# Editing a minibinder against the ribonuclease P protein

The target is the ribonuclease P protein component from an uncultured Campylobacter sp.

Target sequence: MSTISDAFEFSELYKNANKWHCVGVIIFYLPCDEMKVAFVASKKVGKSVLRNRAKRLLRVVFSSLSDTLSVGKYAFVAKSDFKDLDYLTFKKNVIWGLKKLKCLDPCV

Starting binder: MRNIMELDIDPDKDDELWFKAIAIVDDEIYFFEAKLNKKTGKIDTKANPGDKDFVSSSTYRRLVLSILQFAMFVMKALD

Computed backbone of the complex, before any changes:
């Protein structure tokens, strides 16, 4: 069996994930014993430069928190109102949503 | 142990759903690009020039289908 085939199984997210809607992003989280993450943008966000910026900022924010995040499946979906946010506001919204989903561990 | 996907989705303008994805699994980089015709169920895939050879196989087809299902879920959530 291919490990890559197992790595992309996000089907459980649409059945069972907890979700939080923030300005700029929707966050999906499902606790499990594997760490998997998707950074997603669609043309609803804008042109490719803006979509790439959205995915890059999500990756940067996620990487800055990775040691404190609970293990599980994550999906970060940029919304059309992403373009109205500066970086610090966007980061605060992501962190807020992760706290509401109870997947940030402050016990570090 | 971390598996990362970056996914770009073009919602249905002509009854099609297009995606492009870059996936990093155990430090290997994989590229996926496909279009789904929602009325016929036809899936067209593209290999990117210069990307790593991934044998066109049942594994690749399963991954494309899995990503398409996830992309449709994402687009529904954005509605």
């Amino acid at each position: 069996m291919s490990t890559i085939s197992d790595a992309f199984e996000f089907s459980e997210l649409y059945k069972n994930a907890n979700k939080w809607h923030c300005v700029g992003v929707i966050i999906f989280y499902l606790p499990c014993d594997e760490m998997k993450v998707a950074f997603v943008a669609s043309k609803k966000v804008g042109k490719s430069v803006l979509r790439n910026r959205a995915k890059r900022l999500l990756r940067v924010v996620f990487s800055s928190l990775s040691d404190t995040l609970s293990v599980g499946k994550y999906a970060f979906v940029a919304k059309s109102d992403f373009k109205d946010l500066d970086y610090l506001t966007f980061k605060k919204n992501v962190i807020w949503g992760l706290k509401k989903l109870k997947c940030l561990d402050p016990c570090v | 142990m971390r598996n990362i996907m970056e996914l770009d989705i073009d919602p249905d303008k002509d009854d099609e759903l297009w995606f492009k994805a870059i996936a990093i699994v155990d430090d290997e980089i994989y590229f996926f690009e496909a279009k789904l015709n929602k009325k016929t169920g036809k899936i067209d895939t593209k290999a990117n020039p210069g990307d790593k050879d991934f044998v066109s196989s049942s594994t690749y087809r399963r991954l494309v289908l899995s990503i398409l299902q996830f992309a449709m879920f994402v687009m529904k959530a954005l509605d």

Every structure and binding effect described here is a computed prediction, and none has been measured.

## The first strand and second helix

The first trial makes Ile4→Tyr/Val25→Ile/Gln69→Trp/Phe70→Leu in the starting binder, our initial template. Ile4 rests on target Val37 and Phe39, Val25 on target Ala7 and Phe8, and Gln69 grazes target Tyr14. Phe70 sits in a hydrophobic patch that includes target Phe10, Leu13 and Val40.

The modelled interface deteriorates sharply, leaving no reliable pose. Leucine may underfill the patch, or the larger replacements may crowd their neighbours.

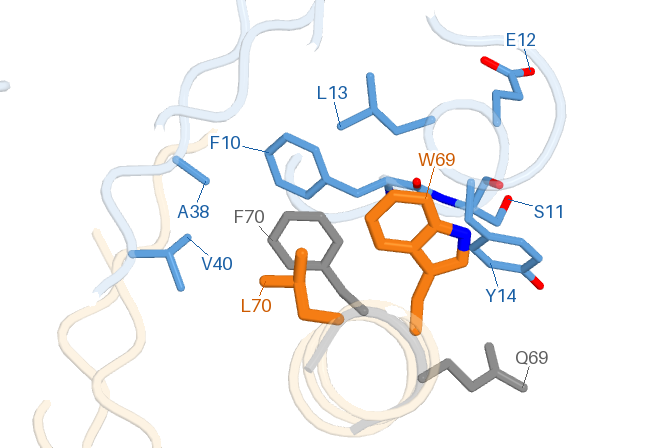
Phe70→Leu and Gln69→Trp overlaid on the template's pose near target Phe10, Leu13 and Tyr14, with old side chains gray, new ones orange and target residues blue. Dashes in these pictures mark polar contacts in a single prediction; only those that persist from model to model count as bonds in the text.

Next comes Leu7→Tyr/Leu63→Val/Met75→Asn/Ala77→His. Leu7, in the binder's first strand, forms backbone hydrogen bonds with target Phe39 and Ala41 and leans on Val40. Along the second helix, Leu63 meets target Ile4, Ser5 and Phe8, Met75 meets target Ser42 and Lys44, and Ala77 skims target His21, Ile26 and Phe28.

This variant badly underperforms in silico and has no dependable placement. One possibility is that tyrosine is too bulky to sit beside the paired strands.

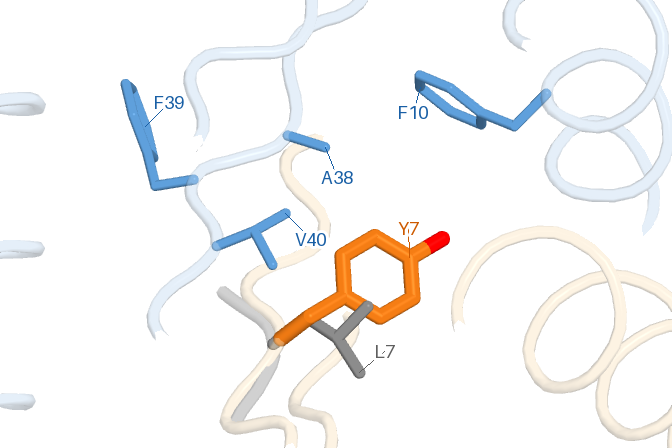
Leu7→Tyr beside target Phe10, Ala38, Phe39 and Val40.

In Arg2→Lys/Ile9→Pro/Leu63→Ile, Arg2 starts without a lasting contact, while Leu63 lies against target Ile4, Ser5 and Phe8. Ile9 makes backbone hydrogen bonds with target Ala41 and Lys43.

The result is a large deterioration of the modelled interface. The pose shifts, Lys2 finds target Met35, and Ile63 disengages. Pro9 still touches target Val40 and Ser42, but the hydrogen bonds are gone. Proline has no backbone NH to donate, so it probably disrupts the strand pairing.

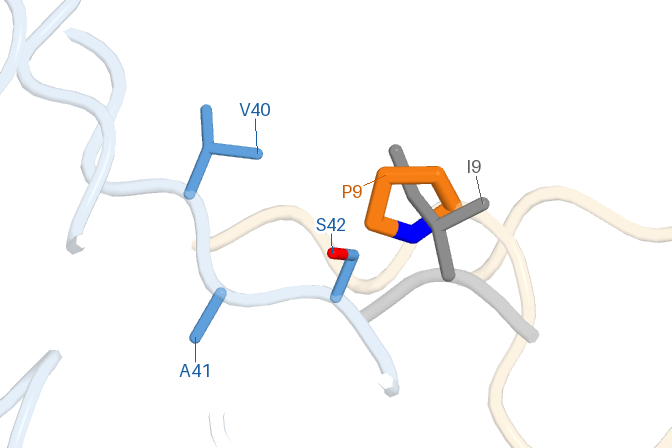
Ile9→Pro next to target Val40, Ala41 and Ser42.

Arg2→Ser/Ile4→Asn/Leu7→Met changes the same unengaged arginine, the isoleucine on target Val37 and Phe39, and the leucine on target Val40.

In silico, it underperforms by a wide margin, again in a shifted pose. Met7 preserves leucine's contacts and Ser2 adds none, but Asn4 only brushes target Val37. A short polar side chain is plausibly a poor cover for that hydrophobic surface.

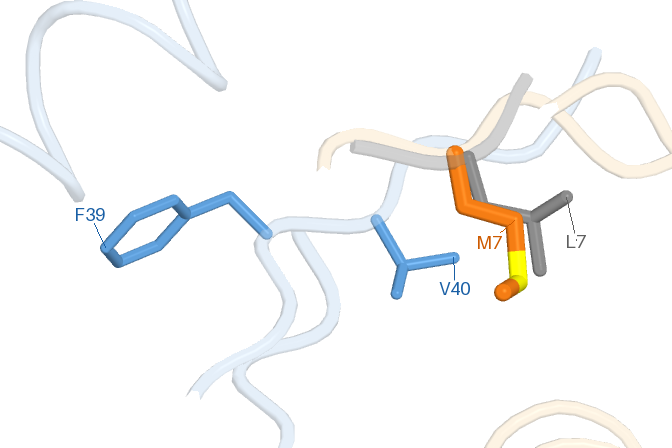
Leu7→Met alongside target Phe39 and Val40.

The following trial is Ile4→Leu/Glu6→Asp/Leu63→Phe/Phe73→Leu. Ile4 and Leu63 contact target Phe39 and Phe8 respectively, among others. Glu6 forms a salt bridge with target Arg59, and Phe73 lies against target Leu13, Tyr14 and Phe28.

The modelled interface deteriorates severely, and no trustworthy pose emerges. Each edit preserves charge or hydrophobicity, so altered shape and reach are the likelier problems, although no single edit can be blamed.

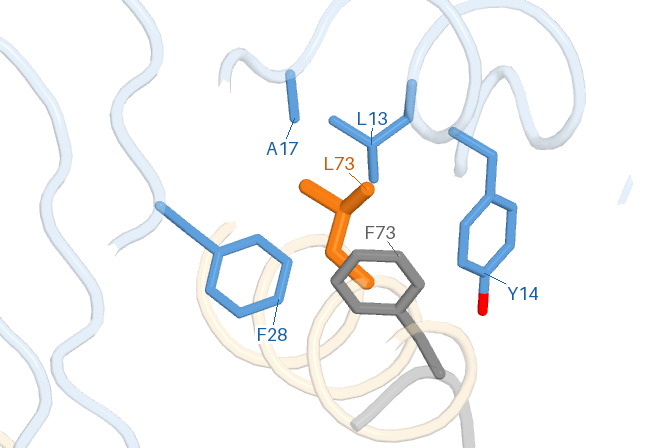
Phe73→Leu among target Leu13, Tyr14, Ala17 and Phe28.

Now consider Arg2→Asp/Leu7→Ile/Thr59→Ser/Phe73→Tyr. Arg2 has no steady partner, Leu7 rests on target Val40, Thr59 grazes target Ile4 and Ser5, and Phe73 adjoins target Leu13, Tyr14 and Phe28.

The variant outperforms the template in silico and replaces it, so all four edits carry forward. Ile7 keeps the backbone bonds and adds contact with target Phe10. Ser59 makes a hydrogen bond involving backbone with target Ser5, Tyr73 meets target Lys19 and Phe28, and Asp2 stays unengaged. Isoleucine's branched shape suits strands and may help, though the credit belongs to the set.

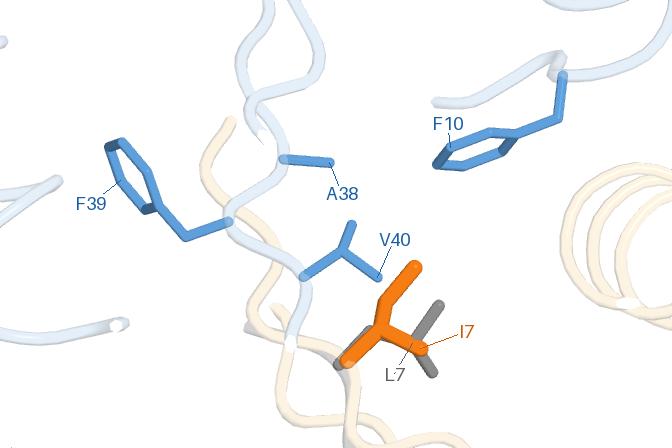
Leu7→Ile with target Phe10, Ala38, Phe39 and Val40.

## The hydrophobic patch and its rim

Asp10→Arg/Ala23→Thr/Phe70→Leu acts on this new template. Asp10 forms a salt bridge with target Lys43, Ala23 touches target Ile4, and Phe70 now nestles among target Phe10, Leu13, Tyr14, Phe28 and Val77.

A steep deterioration of the modelled interface follows, with no credible pose. Arginine would put a positive charge beside the target's lysine. Leucine at binder position 70 has also accompanied a lost pose twice, suggesting that the ring matters.

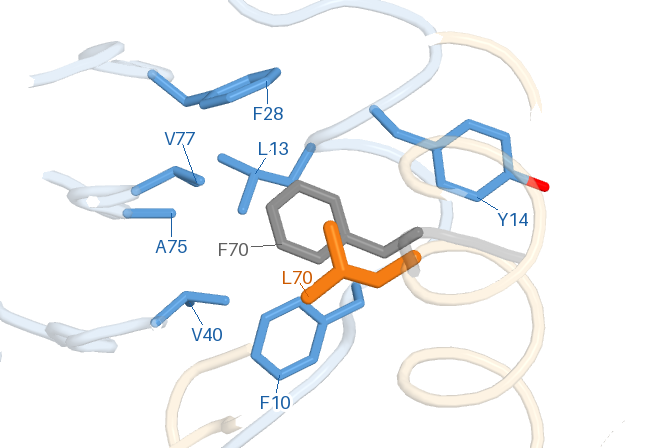
Phe70→Leu superimposed on the template's pose amid target Phe10, Leu13, Tyr14, Phe28 and Val77.

With Glu16→Ile/Pro49→Ser/Tyr60→Phe/Gln69→Glu, the edits fall around the periphery. Glu16 has no stable target contact and Pro49 touches target Met1. Tyr60 has a backbone hydrogen bond with target Ser5, and Gln69 hydrogen-bonds to target Tyr14.

The modelled interface holds about level, and the template stays. Ile16 and Ser49 sit clear of the target, Phe60 only skims target Ser5, and Glu69 still rests on target Tyr14. Both hydrogen bonds vanish, as does binder Asp10's salt bridge, so these interactions appear dispensable in this combination.

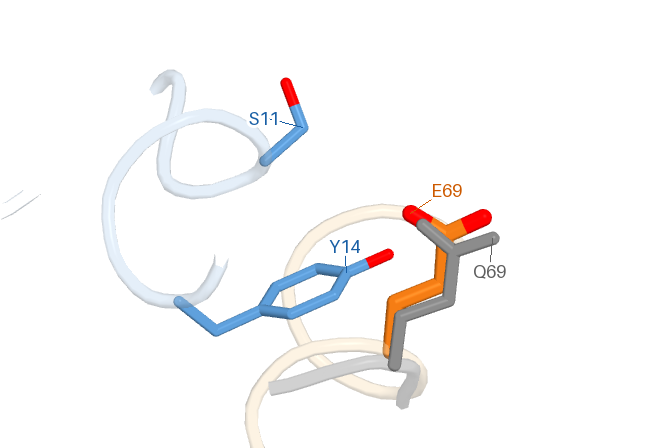
Gln69→Glu near target Ser11 and Tyr14.

## Around the target's N-terminus

Ile24→Thr/Tyr30→Arg/Phe54→Trp/Tyr60→Phe replaces two rings, Tyr30 and Phe54, that cover target Met1 and Ile4. Ile24 lightly touches target Arg59, and Tyr60 has its bond with target Ser5.

This design underperforms in silico. None of the new residues keeps a steady contact, and binder Ala23 loses target Ile4. Since Tyr60→Phe was tolerated in the previous trial, losing the hydrophobic cover over the target's N-terminus is the more likely cause.

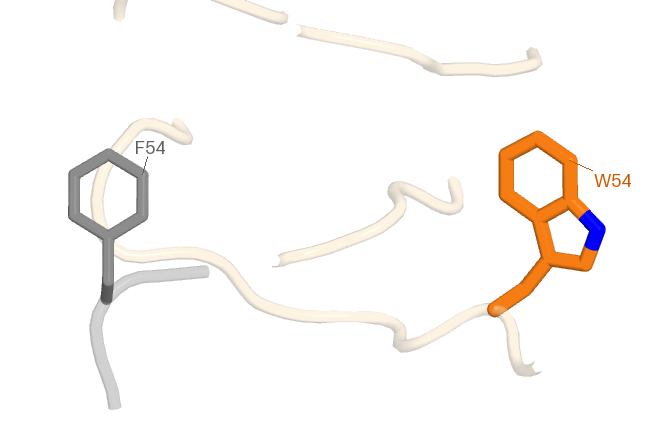
Phe54→Trp with the old binder overlaid on the new pose and no target residue close enough to draw.

## The paired strands and the helix end

Met5→Tyr/Ile7→Trp/Asp12→Tyr/Phe70→Ser alters three residues that share target Phe10: Met5 and Ile7 from the strand, and Phe70 from the helix. Asp12 just reaches target Lys43.

The modelled interface deteriorates drastically, and the binder cannot be placed with confidence. Serine would leave the hydrophobic patch largely bare, while the new strand rings may not fit beside it.

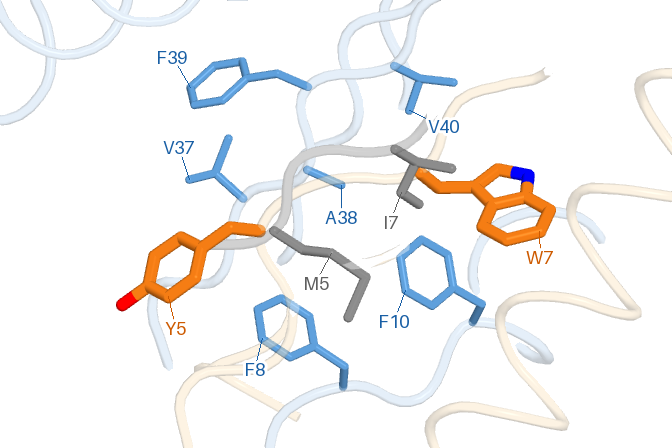
Met5→Tyr and Ile7→Trp laid onto the template's pose by target Phe8, Phe10 and Val37 through Val40.

Ile4→Met/Met75→Glu/Ala77→Leu edits both ends of the binder. Ile4 sits on target Val37 and Phe39, Met75 on target Ser42 and Lys44, and Ala77 barely reaches target His21 and Ile26.

Here the modelled interface improves, and all three edits enter the template. Met4 spans target Phe39 and Arg59. Glu75 hydrogen-bonds to target Ser42 and Lys44 and forms a salt bridge with the lysine, while Leu77 settles against target Lys19, His21 and Ile26. Matching a positive charge and filling space that alanine left open probably both help, though neither is tested alone.

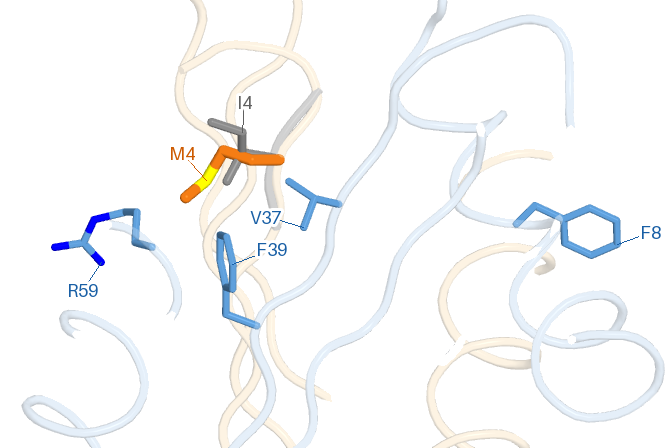
Ile4→Met near target Phe8, Val37, Phe39 and Arg59.

## The middle of the second helix

In the updated template, Val25→Asn/Arg62→Phe/Leu63→Glu/Ser66→Leu changes residues facing the target's N-terminal region. Val25 contacts target Thr3 and Ile4, Arg62 target Phe8, Leu63 target Ile4 and Ala7, and Ser66 target Phe10.

The variant underperforms heavily in silico, and its pose moves. Asn25 and Glu63 lose touch with the target, Phe62 turns to target Phe10, and Leu66 makes a backbone hydrogen bond with target Tyr14. Polar replacements around target Ile4 plausibly undo the hydrophobic fit there.

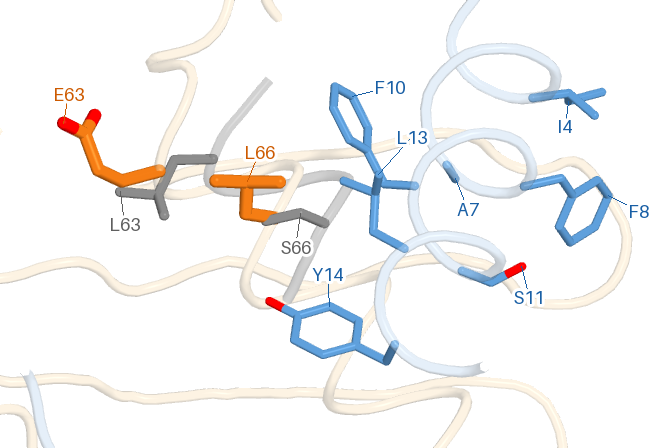
Ser66→Leu and Leu63→Glu near target Ile4, Ala7, Phe8, Phe10 and Tyr14.

Pro11→Leu/Phe54→Val/Gln69→Lys replaces residues that rest on target Lys44, Ile4 and Tyr14, respectively.

The modelled interface deteriorates. Lys69 maintains the contact with target Tyr14, but Leu11 and Val54 have no lasting partners. As with tryptophan earlier, replacing Phe54 loses target Ile4, hinting that phenylalanine's particular shape suits this spot.

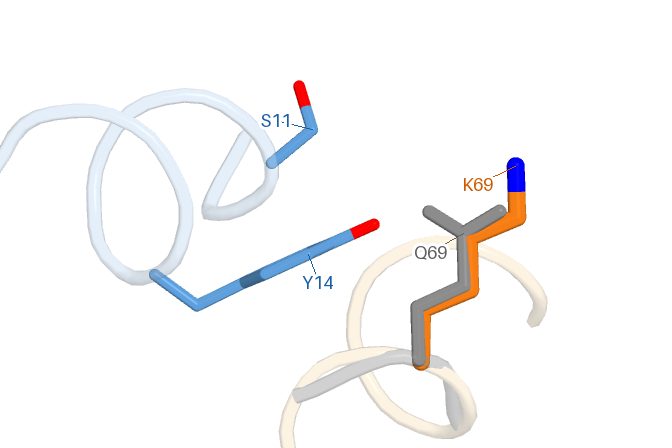
Gln69→Lys beside target Ser11 and Tyr14.

## The target's basic side chains

Next is Asn3→Met/Glu6→Asp/Asp8→Trp/Leu78→Tyr. Asn3 lies along target Lys36 and Val37, and Leu78 against target Val77. Glu6 touches target Phe39 and Lys55 and pairs with Arg59, while Asp8 forms salt bridges with target Arg51 and Lys55.

In silico, the variant underperforms the template. Met3 gains target Ala7, Phe8 and Met35, and Tyr78 reaches target Ser42, Lys44, Val45 and Lys79, with a hydrogen bond to Ala78's backbone. However, Asp6 retains only its salt bridge, Trp8 merely leans on target Lys55, and binder Asp2 approaches the like-charged target Glu34. The added packing seemingly cannot offset the poorer charge pairing.

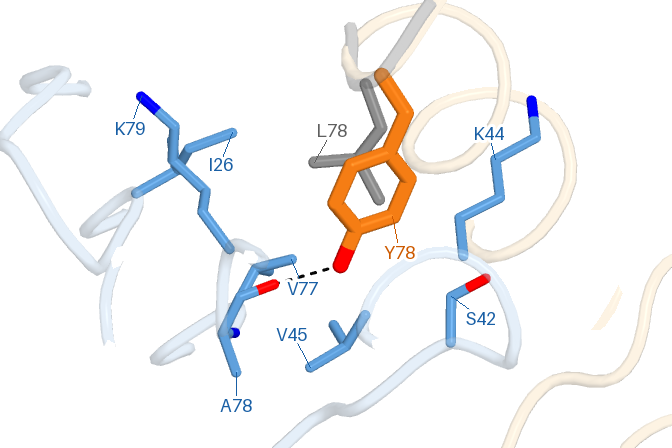
Leu78→Tyr among target Ser42, Lys44, Val45, Ala78 and Lys79.

Ala47→Val/Ser57→Arg/Glu75→Ile changes two residues without steady target contacts, plus the glutamate bonded to target Ser42 and Lys44.

This causes the modelled interface to deteriorate. Val47 and Arg57 remain unengaged, and Ile75 only grazes glutamate's former partners. Losing the hydrogen bonds and salt bridge is the simplest explanation, although the other edits could affect the fold.

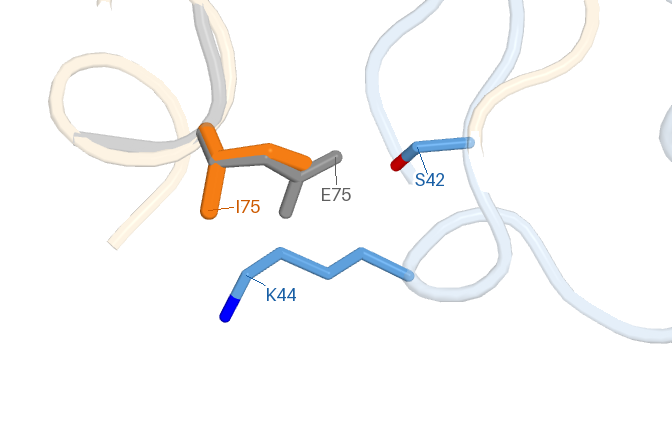
Glu75→Ile next to target Ser42 and Lys44.

In Met5→Phe/Ile9→Trp/Glu75→Gln/Leu77→Trp, Met5 begins on target Phe10 and Ile9 on target Val40 and Ser42. Glu75 pairs with target Lys44, and Leu77 lies on target Lys19, His21 and Ile26.

The design underperforms markedly in silico. Phe5 and Trp77 broaden their contacts and Trp9 keeps isoleucine's, but Gln75 disengages and binder Tyr73 loses a hydrogen bond to target Lys19. The missing charge may contribute, though the contacts do not fully explain so large a drop.

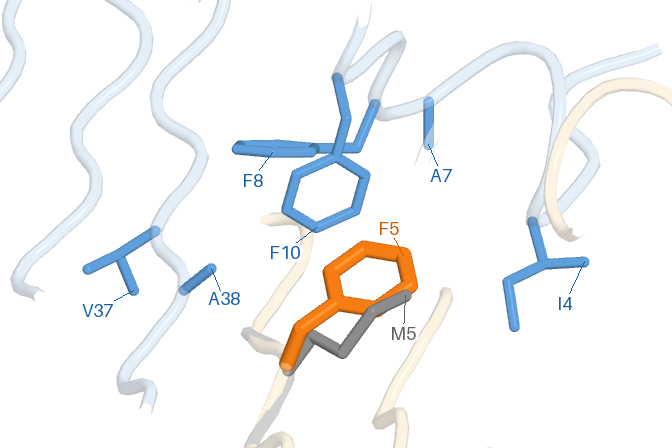
Met5→Phe near target Ile4, Phe8, Phe10, Val37 and Ala38.

## What this target wants from a binder

The best design carries Arg2→Asp/Ile4→Met/Leu7→Ile/Thr59→Ser/Phe73→Tyr/Met75→Glu/Ala77→Leu. It outperforms the starting binder in silico and has a confidently predicted interface.

Final binder: MDNMMEIDIDPDKDDELWFKAIAIVDDEIYFFEAKLNKKTGKIDTKANPGDKDFVSSSSYRRLVLSILQFAMYVEKLLD

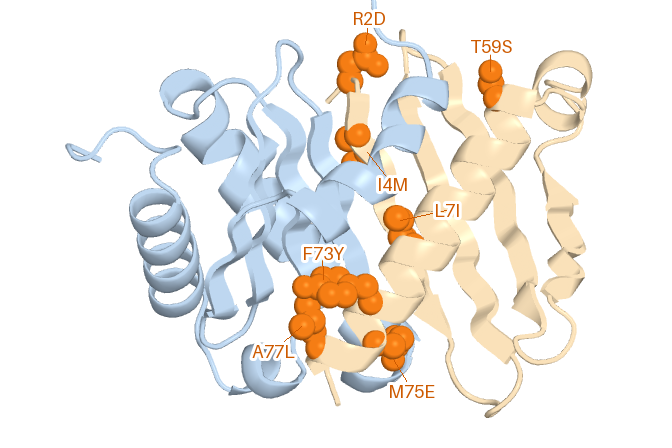
The whole final complex, with the target pale blue, the binder pale orange and side chains that differ from the start as orange spheres.

The predictions favor a binder strand, residues 3 to 9, whose backbone pairs with target Val37, Phe39, Ala41 and Lys43. Its preferred hydrophobic side chains are non-aromatic: Met4, Met5, Ile7 and Ile9.

On the binder's second helix, they favor Phe70 in the patch around target Phe10, Tyr73 beside target Phe28 and Lys19, and Leu77 against target His21 and Ile26. Binder Val25, Tyr30, Phe54 and Leu63 supply hydrophobic cover for target Ile4.

Acidic residues suit the target's basic surface in these models. Binder Glu6 pairs with target Arg59, Asp8 with target Arg51 and Lys55, and Glu75 and Asp79 with target Lys44.

Because the edits came in groups, individual preferences remain inferences. With that caveat, the predictions argue against proline or bulky rings in the pairing strand, shrinking Phe70, replacing Leu63, placing polar residues over target Ile4, and removing the negative charge at binder position 8 or 75.